Scientist: The surface our antibody Fv covers is a largely acidic stretch of helix, an adjoining loop and the start of another helix, on a DUF1059 domain-containing protein from Haloferacales.

The target is: MDRNIVYIGDCLYECGFSVSVGNEDQAVEQLCEHHWDTHRLAIDPLDVSQFLQRRSYHGGRRSTNVSSKGLLS

The starting design is: VH: EVKLVESGEGLVKPGGSLKLSCAASGFTFKRAEMSWVRQTPEKRLDWVAYISLGGSRAYYADTVKGRFTISRDNARNTLYLQMSSLKSEDTAMYYCTRDIPVDYRYLTDVWGTGTTVTVSS VL: DIVMTQSQKFMSTSVGDRVSVTCKASQNINNFLAWYQQKSGQSPKVVIYSASNRYSGVPDRFTGSGSGTDFTLTISNVQSEDLAEYFCHQNDNRVTTFGGGTKLEIK

Folding the sequences together gives this model.
């Protein structure tokens, strides 16, 4: 029934920071803020939005997953 | 074409308040960090404040901290500056500016047309 | 704050000449410096970014040089439309600062 879309992005410097939020604009903002705060790096929000991973999660019975991947839109 | 147009000019007395607006067009407003920069009658340029993409963070020059509030409405493509407790030193032309990432730093690349604030007793 | 100093408030030149506007930072800012041109009655426009890169549409007679603390904007073959005030601007951090400006006059 309901579909939850999650936007996922990792720090470019692989420092362990990651975002996983249901709002694309928030994901972009949080990644940009992290890179400036932690790495002194202004990154292009338009590029960030294009490279976010998008995953869909559904409620219901869980089962053994064989594969599930969303691609950044 | 990228355009920024400020409004809300005024003559106010010391201690007064004024709210400036900046209408943005020609670019994806919600994907740009924005600032206010002012130019004094002596032509000095002073950065005033900047605001993050969604408005979750705002930073201010020490000279205006606690008196000015920057905000944005991404649905209306509009940047704001609420000014309170105005002083004569706040007299200036106020510019809305766009900040873009270039070479991993923020470059101010587009300036609005400016709006005048005069604080006089 | 990082203080940006333009020691020359006014400079006079003639069409066809070469002129240099200088700017000094109070600390090392690497190449995180921009130059702005402001013509009378207009808002500032970026001419140079990252110390030496021309912004889109800027004639190649404008060149920027320097790094660290000492920076120069050079205008070769000065034209009458180059009459303006020129400001340096550090963007090494989010608290940015401008130089005091240098007004270029054409005789």
């Amino acid at each position: 029934m309901d579909r939850n879309i999650v936007y996922i992005g990792d720090c470019l410097y692989e420092c362990g920071f990651s975002v996983s939020v249901g709002n694309e604009d928030q994901a972009v903002e949080q990644l940009c803020e992290h890179h400036w705060d932690t790495h002194r790096l202004a990154i292009d929000p338009l590029d960030v939005s294009q490279f976010l991973q998008r995953r869909s999660y559904h409620g219901g019975r869980r089962s053994t997953n064989v594969s599930s991947k969303g691609l950044l839109s | 074409e990228v355009k920024l147009v400020e409004s809300g000019e005024g003559l106010v007395k010391p201690g007064g308040s004024l709210k400036l607006s900046c209408a943005a067009s020609g670019f994806t407003f919600k994907r740009a960090e924005m600032s206010w920069v002012r130019q004094t009658p002596e032509k000095r340029l002073d950065w005033v404040a900047y605001i993050s993409l969604g408005g979750s963070r705002a930073y201010y020059a020490d000279t205006v901290k606690g008196r000015f509030t920057i905000s944005r409405d991404n649905a209306r493509n509009t940047l704001y500056l609420q000014m309170s407790s105005l002083k004569s030193e706040d007299t200036a032309m106020y510019y809305c500016t766009r900040d873009i990432p270039v070479d991993y730093r923020y470059l101010t690349d587009v300036w609005g047309t400016g709006t005048t604030v005069t604080v006089s007793s | 704050d990082i203080v940006m100093t333009q020691s020359q408030k006014f400079m006079s030149t003639s069409v066809g000449d070469r002129v240099s506007v200088t700017c000094k930072a109070s600390q090392n800012i690497n190449n995180f410096l921009a130059w702005y041109q402001q013509k009378s009655g207009q808002s500032p426009k970026v001419v140079i970014y990252s110390a030496s890169n021309r912004y889109s549409g800027v004639p190649d007679r404008f060149t920027g040089s320097g790094s660290g603390t000492d920076f120069t904007l050079t205008i070769s073959n000065v034209q009458s439309e180059d009459l303006a005030e020129y400001f340096c601007h550090q963007n090494d951090n989010r608290v940015t600062t401008f130089g005091g400006g240098t007004k270029l006059e054409i005789k």

Colleague: Every structure and binding effect here is a computed estimate that experiments would have to confirm. Numbering is sequential along each chain. HC and LC mark the antibody's heavy and light chains, and the parent is the best design so far.

Scientist: What does LC Asp92Asn do?

Colleague: It is predicted to be harmless, but no gain, so the parent stays. In CDR-L3, LC Asp92 forms a salt bridge and a backbone hydrogen bond with target Arg40. Asparagine loses both and only grazes target Trp36, suggesting that this pairing contributes little overall.

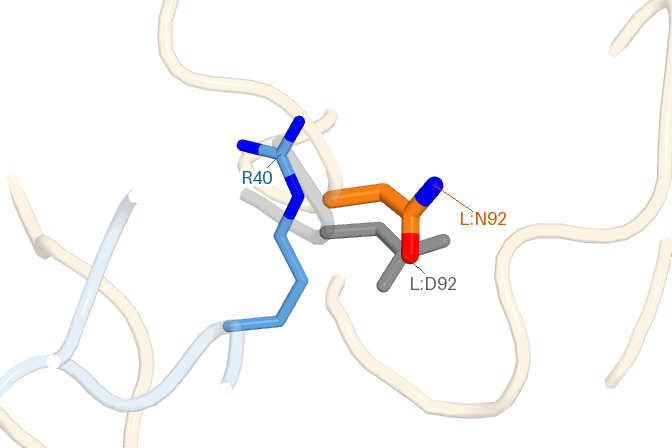
LC Asp92Asn beside target Arg40, with the old side chain gray, the new one orange and the target blue. Throughout, dashed lines are the polar contacts of just the one model drawn; the discussion ignores those that don't recur across predictions.

Scientist: And HC Arg31His + HC Leu53Tyr?

Colleague: Predicted affinity decreases sharply. HC Arg31, in CDR-H1, pairs with target Asp25 and lies against target Val28, Pro45 and Leu46. HC Leu53, in CDR-H2, rests on target Glu29 and Pro45. The mutant cannot be placed reliably; lost charge, added bulk or both could be responsible.

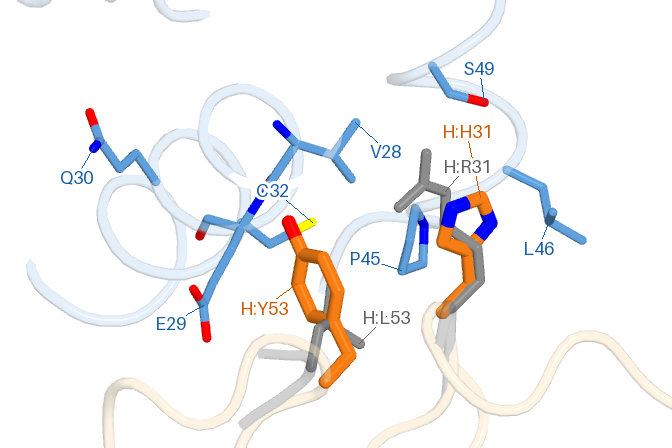
HC Arg31His + HC Leu53Tyr overlaid on the parent's pose, near target Val28, Glu29, Pro45 and Leu46.

Scientist: What about HC Arg105Tyr?

Colleague: That is expected to be a much weaker binder. This CDR-H3 arginine leans on target Trp36 and hydrogen-bonds to the backbone of target Arg40, despite their like charges. Tyrosine gives no dependable binding arrangement, perhaps because it cannot reproduce that combination.

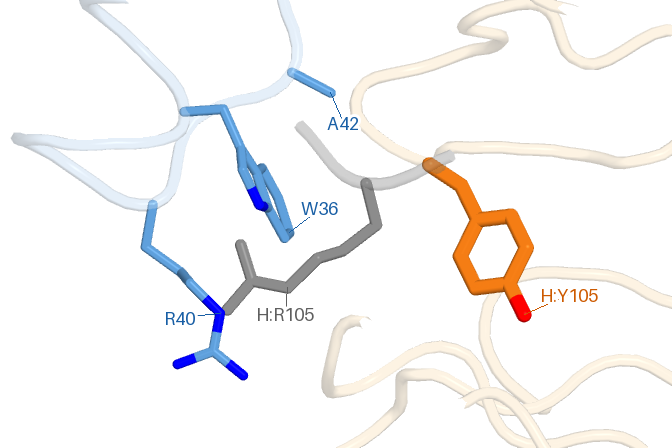
HC Arg105Tyr overlaid on the parent's pose, with target Trp36, Arg40 and Ala42.

Scientist: How does HC Arg31Val fare?

Colleague: Computed binding goes down steeply, and the pose is uncertain. Valine cannot form the salt bridge to target Asp25 and is probably too short to cover the neighboring hydrophobic patch.

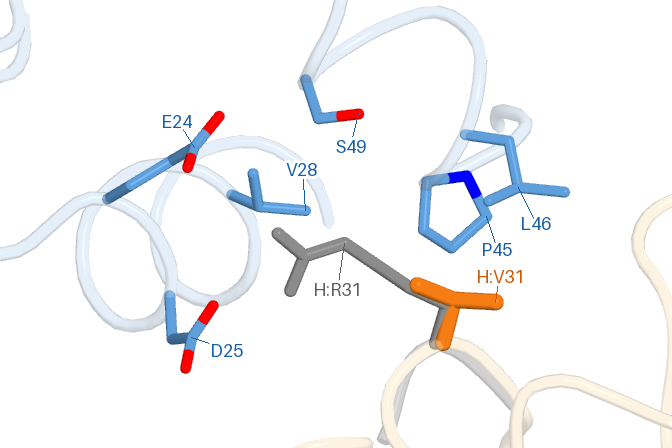
HC Arg31Val superimposed on the parent's pose, near target Asp25, Val28, Pro45 and Leu46.

Scientist: And next door, HC Lys30Gln?

Colleague: It is predicted to be harmful. Lysine lies against target Asp25 and forms a salt bridge with it, whereas neutral glutamine keeps no lasting contact. That aspartate seems to favor having both positive CDR-H1 partners.

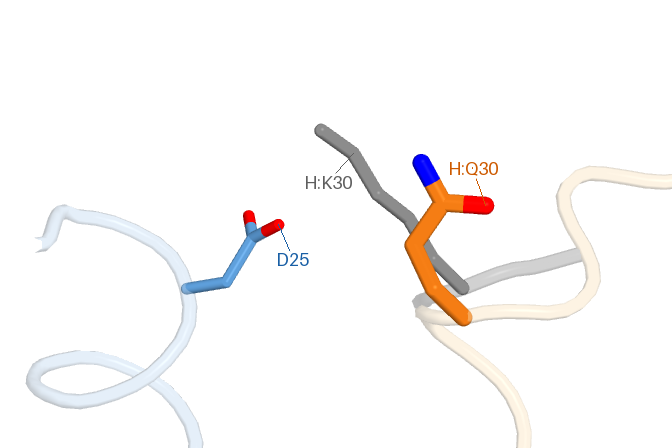
HC Lys30Gln beside target Asp25.

Scientist: What happens with HC Arg105Lys?

Colleague: Predicted affinity decreases greatly, with no reliable pose. Charge alone is apparently insufficient. Arginine's flat guanidinium group may be what lets it both cover target Trp36 and bond to the loop backbone.

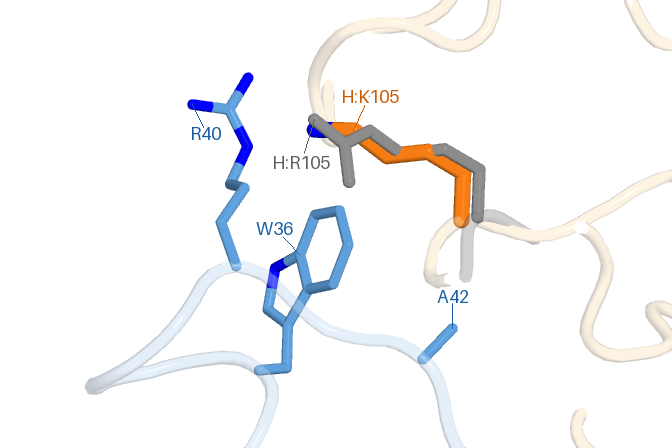
HC Arg105Lys overlaid on the parent's pose, with target Trp36, Arg40 and Ala42.

Scientist: And HC Arg57Ala?

Colleague: A far weaker binder is expected. This CDR-H2 arginine rests against target Glu33 and pairs with target Asp37. Alanine has neither the reach nor the charge for those acids, which may explain why the mutant has no clear placement.

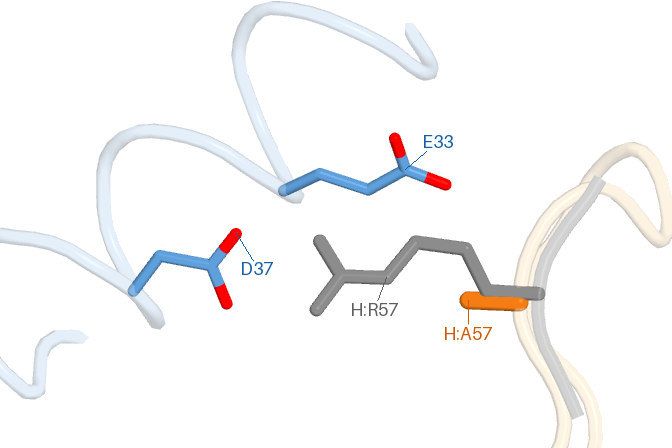
HC Arg57Ala superimposed on the parent's pose, beside target Glu33 and Asp37.

Scientist: What does LC Asn93Phe do?

Colleague: It is predicted to be very harmful. The CDR-L3 asparagine only brushes target Trp36 and Arg40, yet phenylalanine leaves the pose in doubt. Those faint contacts don't explain so large an effect.

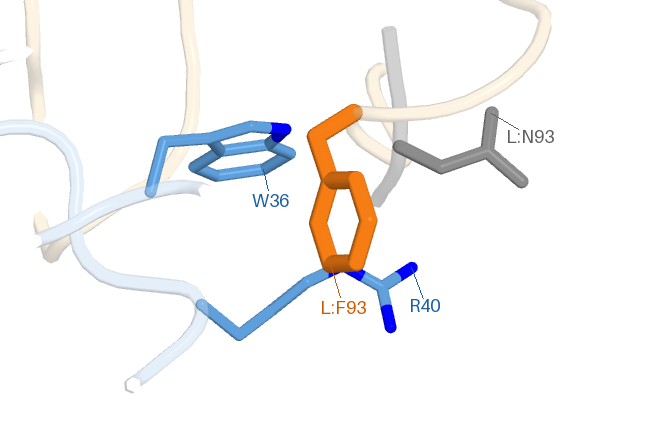
LC Asn93Phe overlaid on the parent's pose, near target Trp36 and Arg40.

Scientist: How about HC Leu53Ile?

Colleague: Computed binding goes down a long way, and no trustworthy pose emerges. Isoleucine is as large as leucine but branches closer to the backbone, so the fit against target Glu29 and Pro45 probably depends on shape.

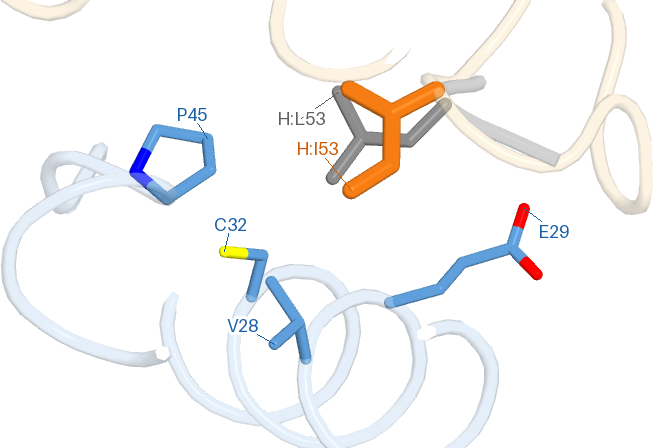
HC Leu53Ile laid onto the parent's pose, with target Val28, Glu29, Cys32 and Pro45.

Scientist: And HC Pro101Ala?

Colleague: Predicted affinity increases, and this mutant becomes the parent. The CDR-H3 proline touches target Ala42, Ile43 and Asp44; alanine keeps the contacts with Ala42 and Ile43. Removing the ring might let CDR-H3 settle more comfortably, though the contacts alone don't explain the gain.

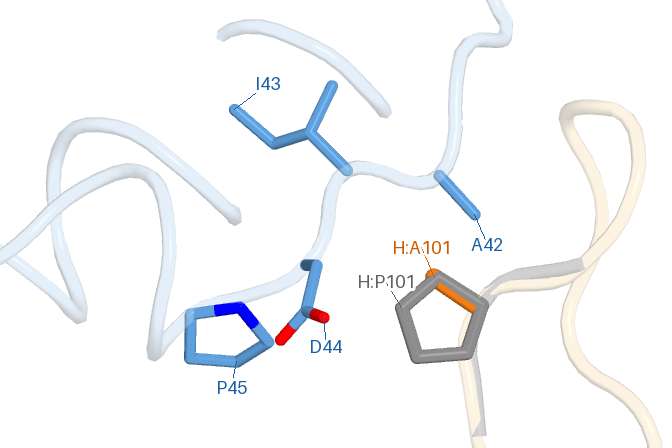
HC Pro101Ala beside target Ala42, Ile43, Asp44 and Pro45.

Scientist: On that parent, what about HC Arg31Leu + HC Leu53Tyr?

Colleague: The pair is expected to give a much weaker binder, with no dependable pose. Leucine cannot replace the salt bridge to target Asp25, and tyrosine may crowd target Val28, Glu29 and Pro45, where HC Leu53 sits. Their effects can't be separated here.

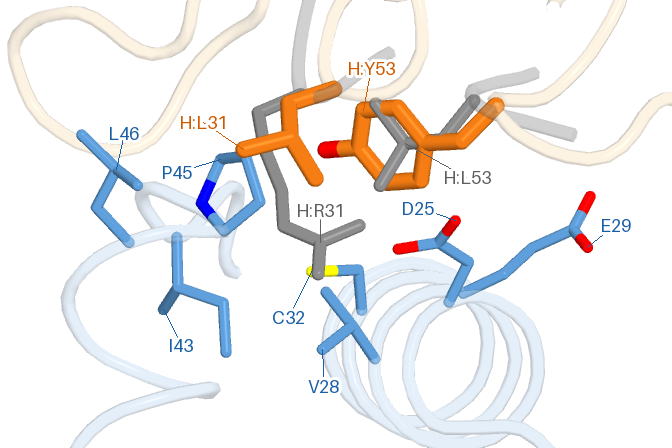
HC Arg31Leu + HC Leu53Tyr near target Asp25, Val28, Glu29 and Pro45.

Scientist: And HC Arg57Lys + HC Tyr104Ser?

Colleague: Computed binding goes up, so both are carried forward. Lysine still touches target Glu33 and pairs with target Asp37, though it loses the salt bridge that arginine makes to target Glu33 in this parent. In CDR-H3, serine gives up tyrosine's contact with target Leu41 but retains the backbone-to-backbone hydrogen bond with target Ala42. The retained contacts suggest why both are tolerated, but neither mutation can be credited with the gain.

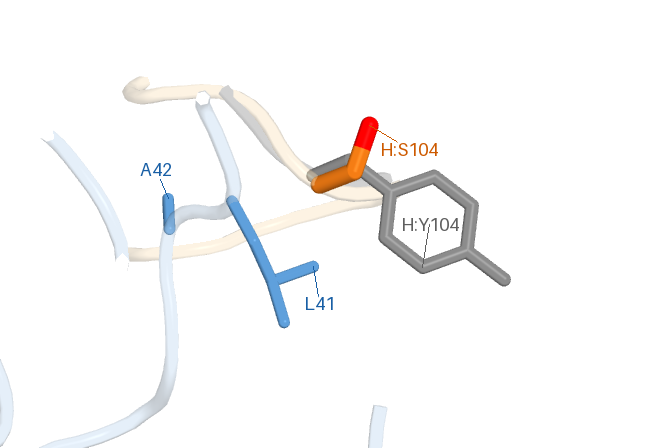
HC Tyr104Ser beside target Leu41 and Ala42.

Scientist: What does HC Arg105Tyr do in this background?

Colleague: It is predicted to be strongly harmful. Arginine's packing against target Trp36 and Arg40 disappears, as does its bond to the Arg40 backbone, and tyrosine merely skims target Ala42. CDR-H2 contacts shift, with HC Lys57 gaining a salt bridge to target Glu33, but evidently that doesn't compensate.

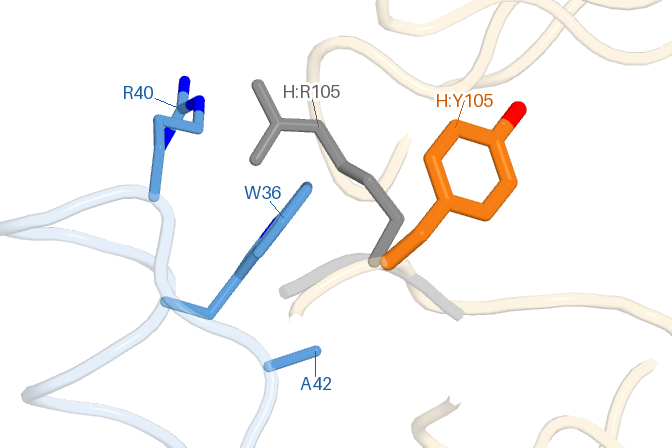
HC Arg105Tyr with target Trp36, Arg40 and Ala42.

Scientist: And HC Arg105Phe?

Colleague: Again, predicted affinity decreases sharply. Phenylalanine loses the same contacts and hardly reaches target Ala42, while HC Arg31 stops packing against target Asp25. With lysine and both rings disfavored, the preference appears specific to arginine.

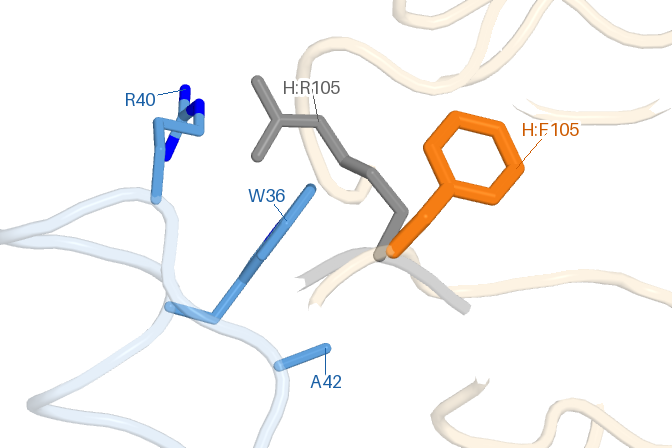
HC Arg105Phe with target Trp36, Arg40 and Ala42.

Scientist: How does HC Gly54Ser + HC Tyr106Phe fare?

Colleague: Computed binding goes down heavily. HC Gly54, in CDR-H2, bonds through its backbone to target Glu29, but serine instead bonds to target Asp47, suggesting a shifted pose. HC Tyr106, in CDR-H3, rests on target Trp36 and Ala42, whereas phenylalanine holds no stable contact. Either mutation, or both, could drive this.

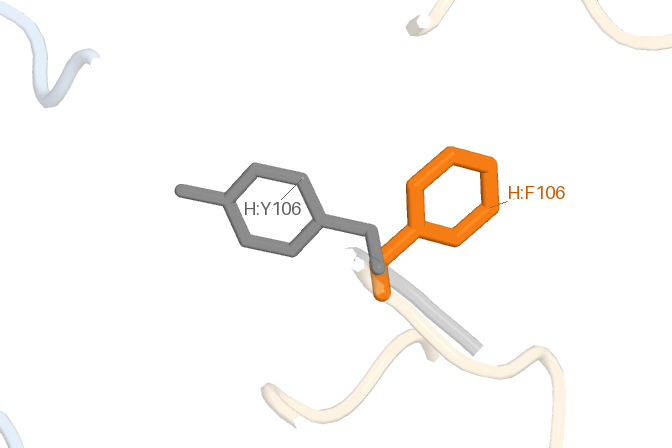
HC Tyr106Phe with the parent laid onto the mutant's pose and no target residue close enough to draw.

Scientist: What about HC Gly54Ile?

Colleague: It is expected to be a stronger binder and becomes the parent. Isoleucine keeps the backbone bond to target Glu29 and adds packing against target Asp25, Gln26 and Glu29, plausibly covering helix surface that glycine leaves bare. Target Glu33 also trades hydrogen bonds with HC Ser52 and HC Ser56 for one with HC Tyr50, and comes near the like-charged HC Glu33.

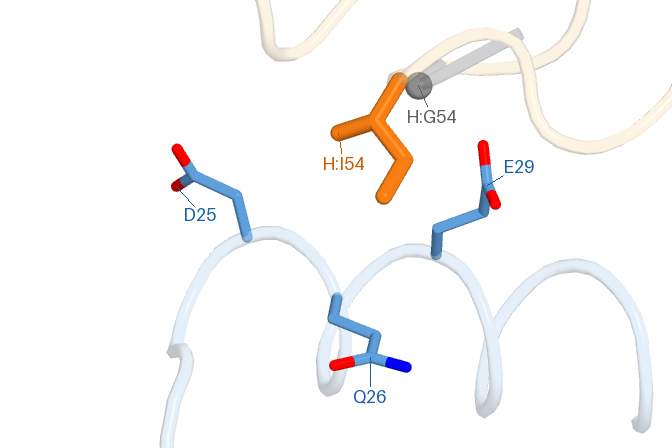
HC Gly54Ile beside target Asp25, Gln26 and Glu29.

Scientist: And HC Ile54Ser?

Colleague: Predicted affinity decreases, so isoleucine stays. Serine keeps the backbone bond and adds its own hydrogen bond to target Glu29, but the packing goes, along with the bond from HC Tyr50 to target Glu33. Covering this surface seems worth more than an extra polar contact.

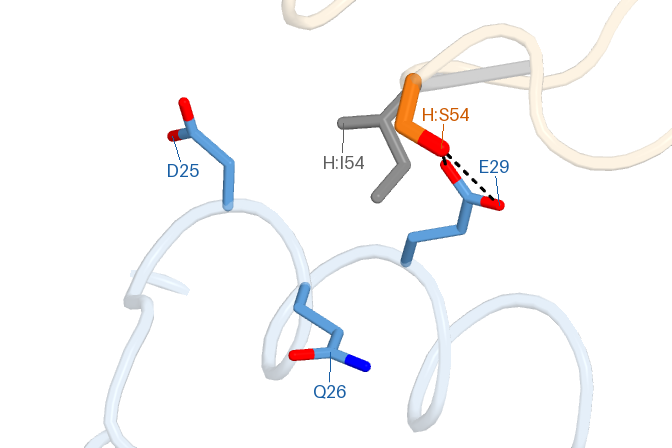
HC Ile54Ser beside target Asp25, Gln26 and Glu29.

Scientist: Which design is best overall?

Colleague: The one carrying HC Gly54Ile + HC Arg57Lys + HC Pro101Ala + HC Tyr104Ser, which is expected to be a much stronger binder than the start and has a confidently modelled interface.

Its sequence is: VH: EVKLVESGEGLVKPGGSLKLSCAASGFTFKRAEMSWVRQTPEKRLDWVAYISLIGSKAYYADTVKGRFTISRDNARNTLYLQMSSLKSEDTAMYYCTRDIAVDSRYLTDVWGTGTTVTVSS VL: DIVMTQSQKFMSTSVGDRVSVTCKASQNINNFLAWYQQKSGQSPKVVIYSASNRYSGVPDRFTGSGSGTDFTLTISNVQSEDLAEYFCHQNDNRVTTFGGGTKLEIK

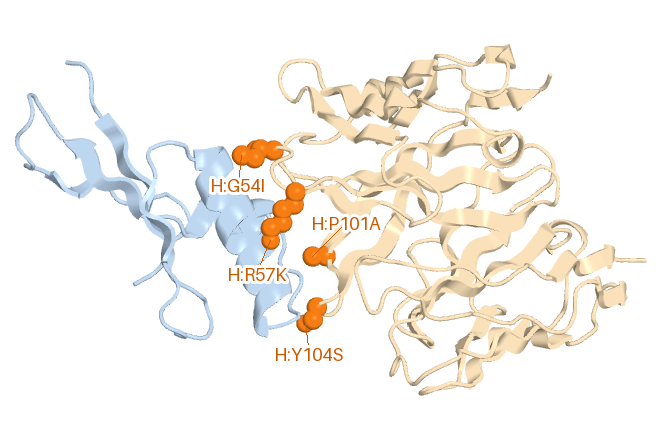
The whole final complex, with the target pale blue, the binder pale orange and the changed side chains as orange spheres.

Scientist: So what does this target want from a binder?

Colleague: The predictions favor positive side chains along its acidic helix: HC Lys30 and HC Arg31 at target Asp25, and lysine or arginine at HC position 57 for target Asp37. Between them, CDR-H2 hydrogen-bonds to target Glu29 while HC Leu53 and HC Ile54 supply hydrophobic packing.

Around target Trp36 and the loop, they favor arginine at HC position 105 and alanine over proline at HC position 101. HC position 104 can be small, since it holds target Ala42 through its backbone. HC Tyr106 is prudent to keep, although no mutant isolates its role.

They argue against removing those heavy-chain positive charges, swapping HC Arg105 even for lysine, changing the branching of HC Leu53, or putting phenylalanine at LC position 93. The salt bridge from LC Asp92, by contrast, appears dispensable.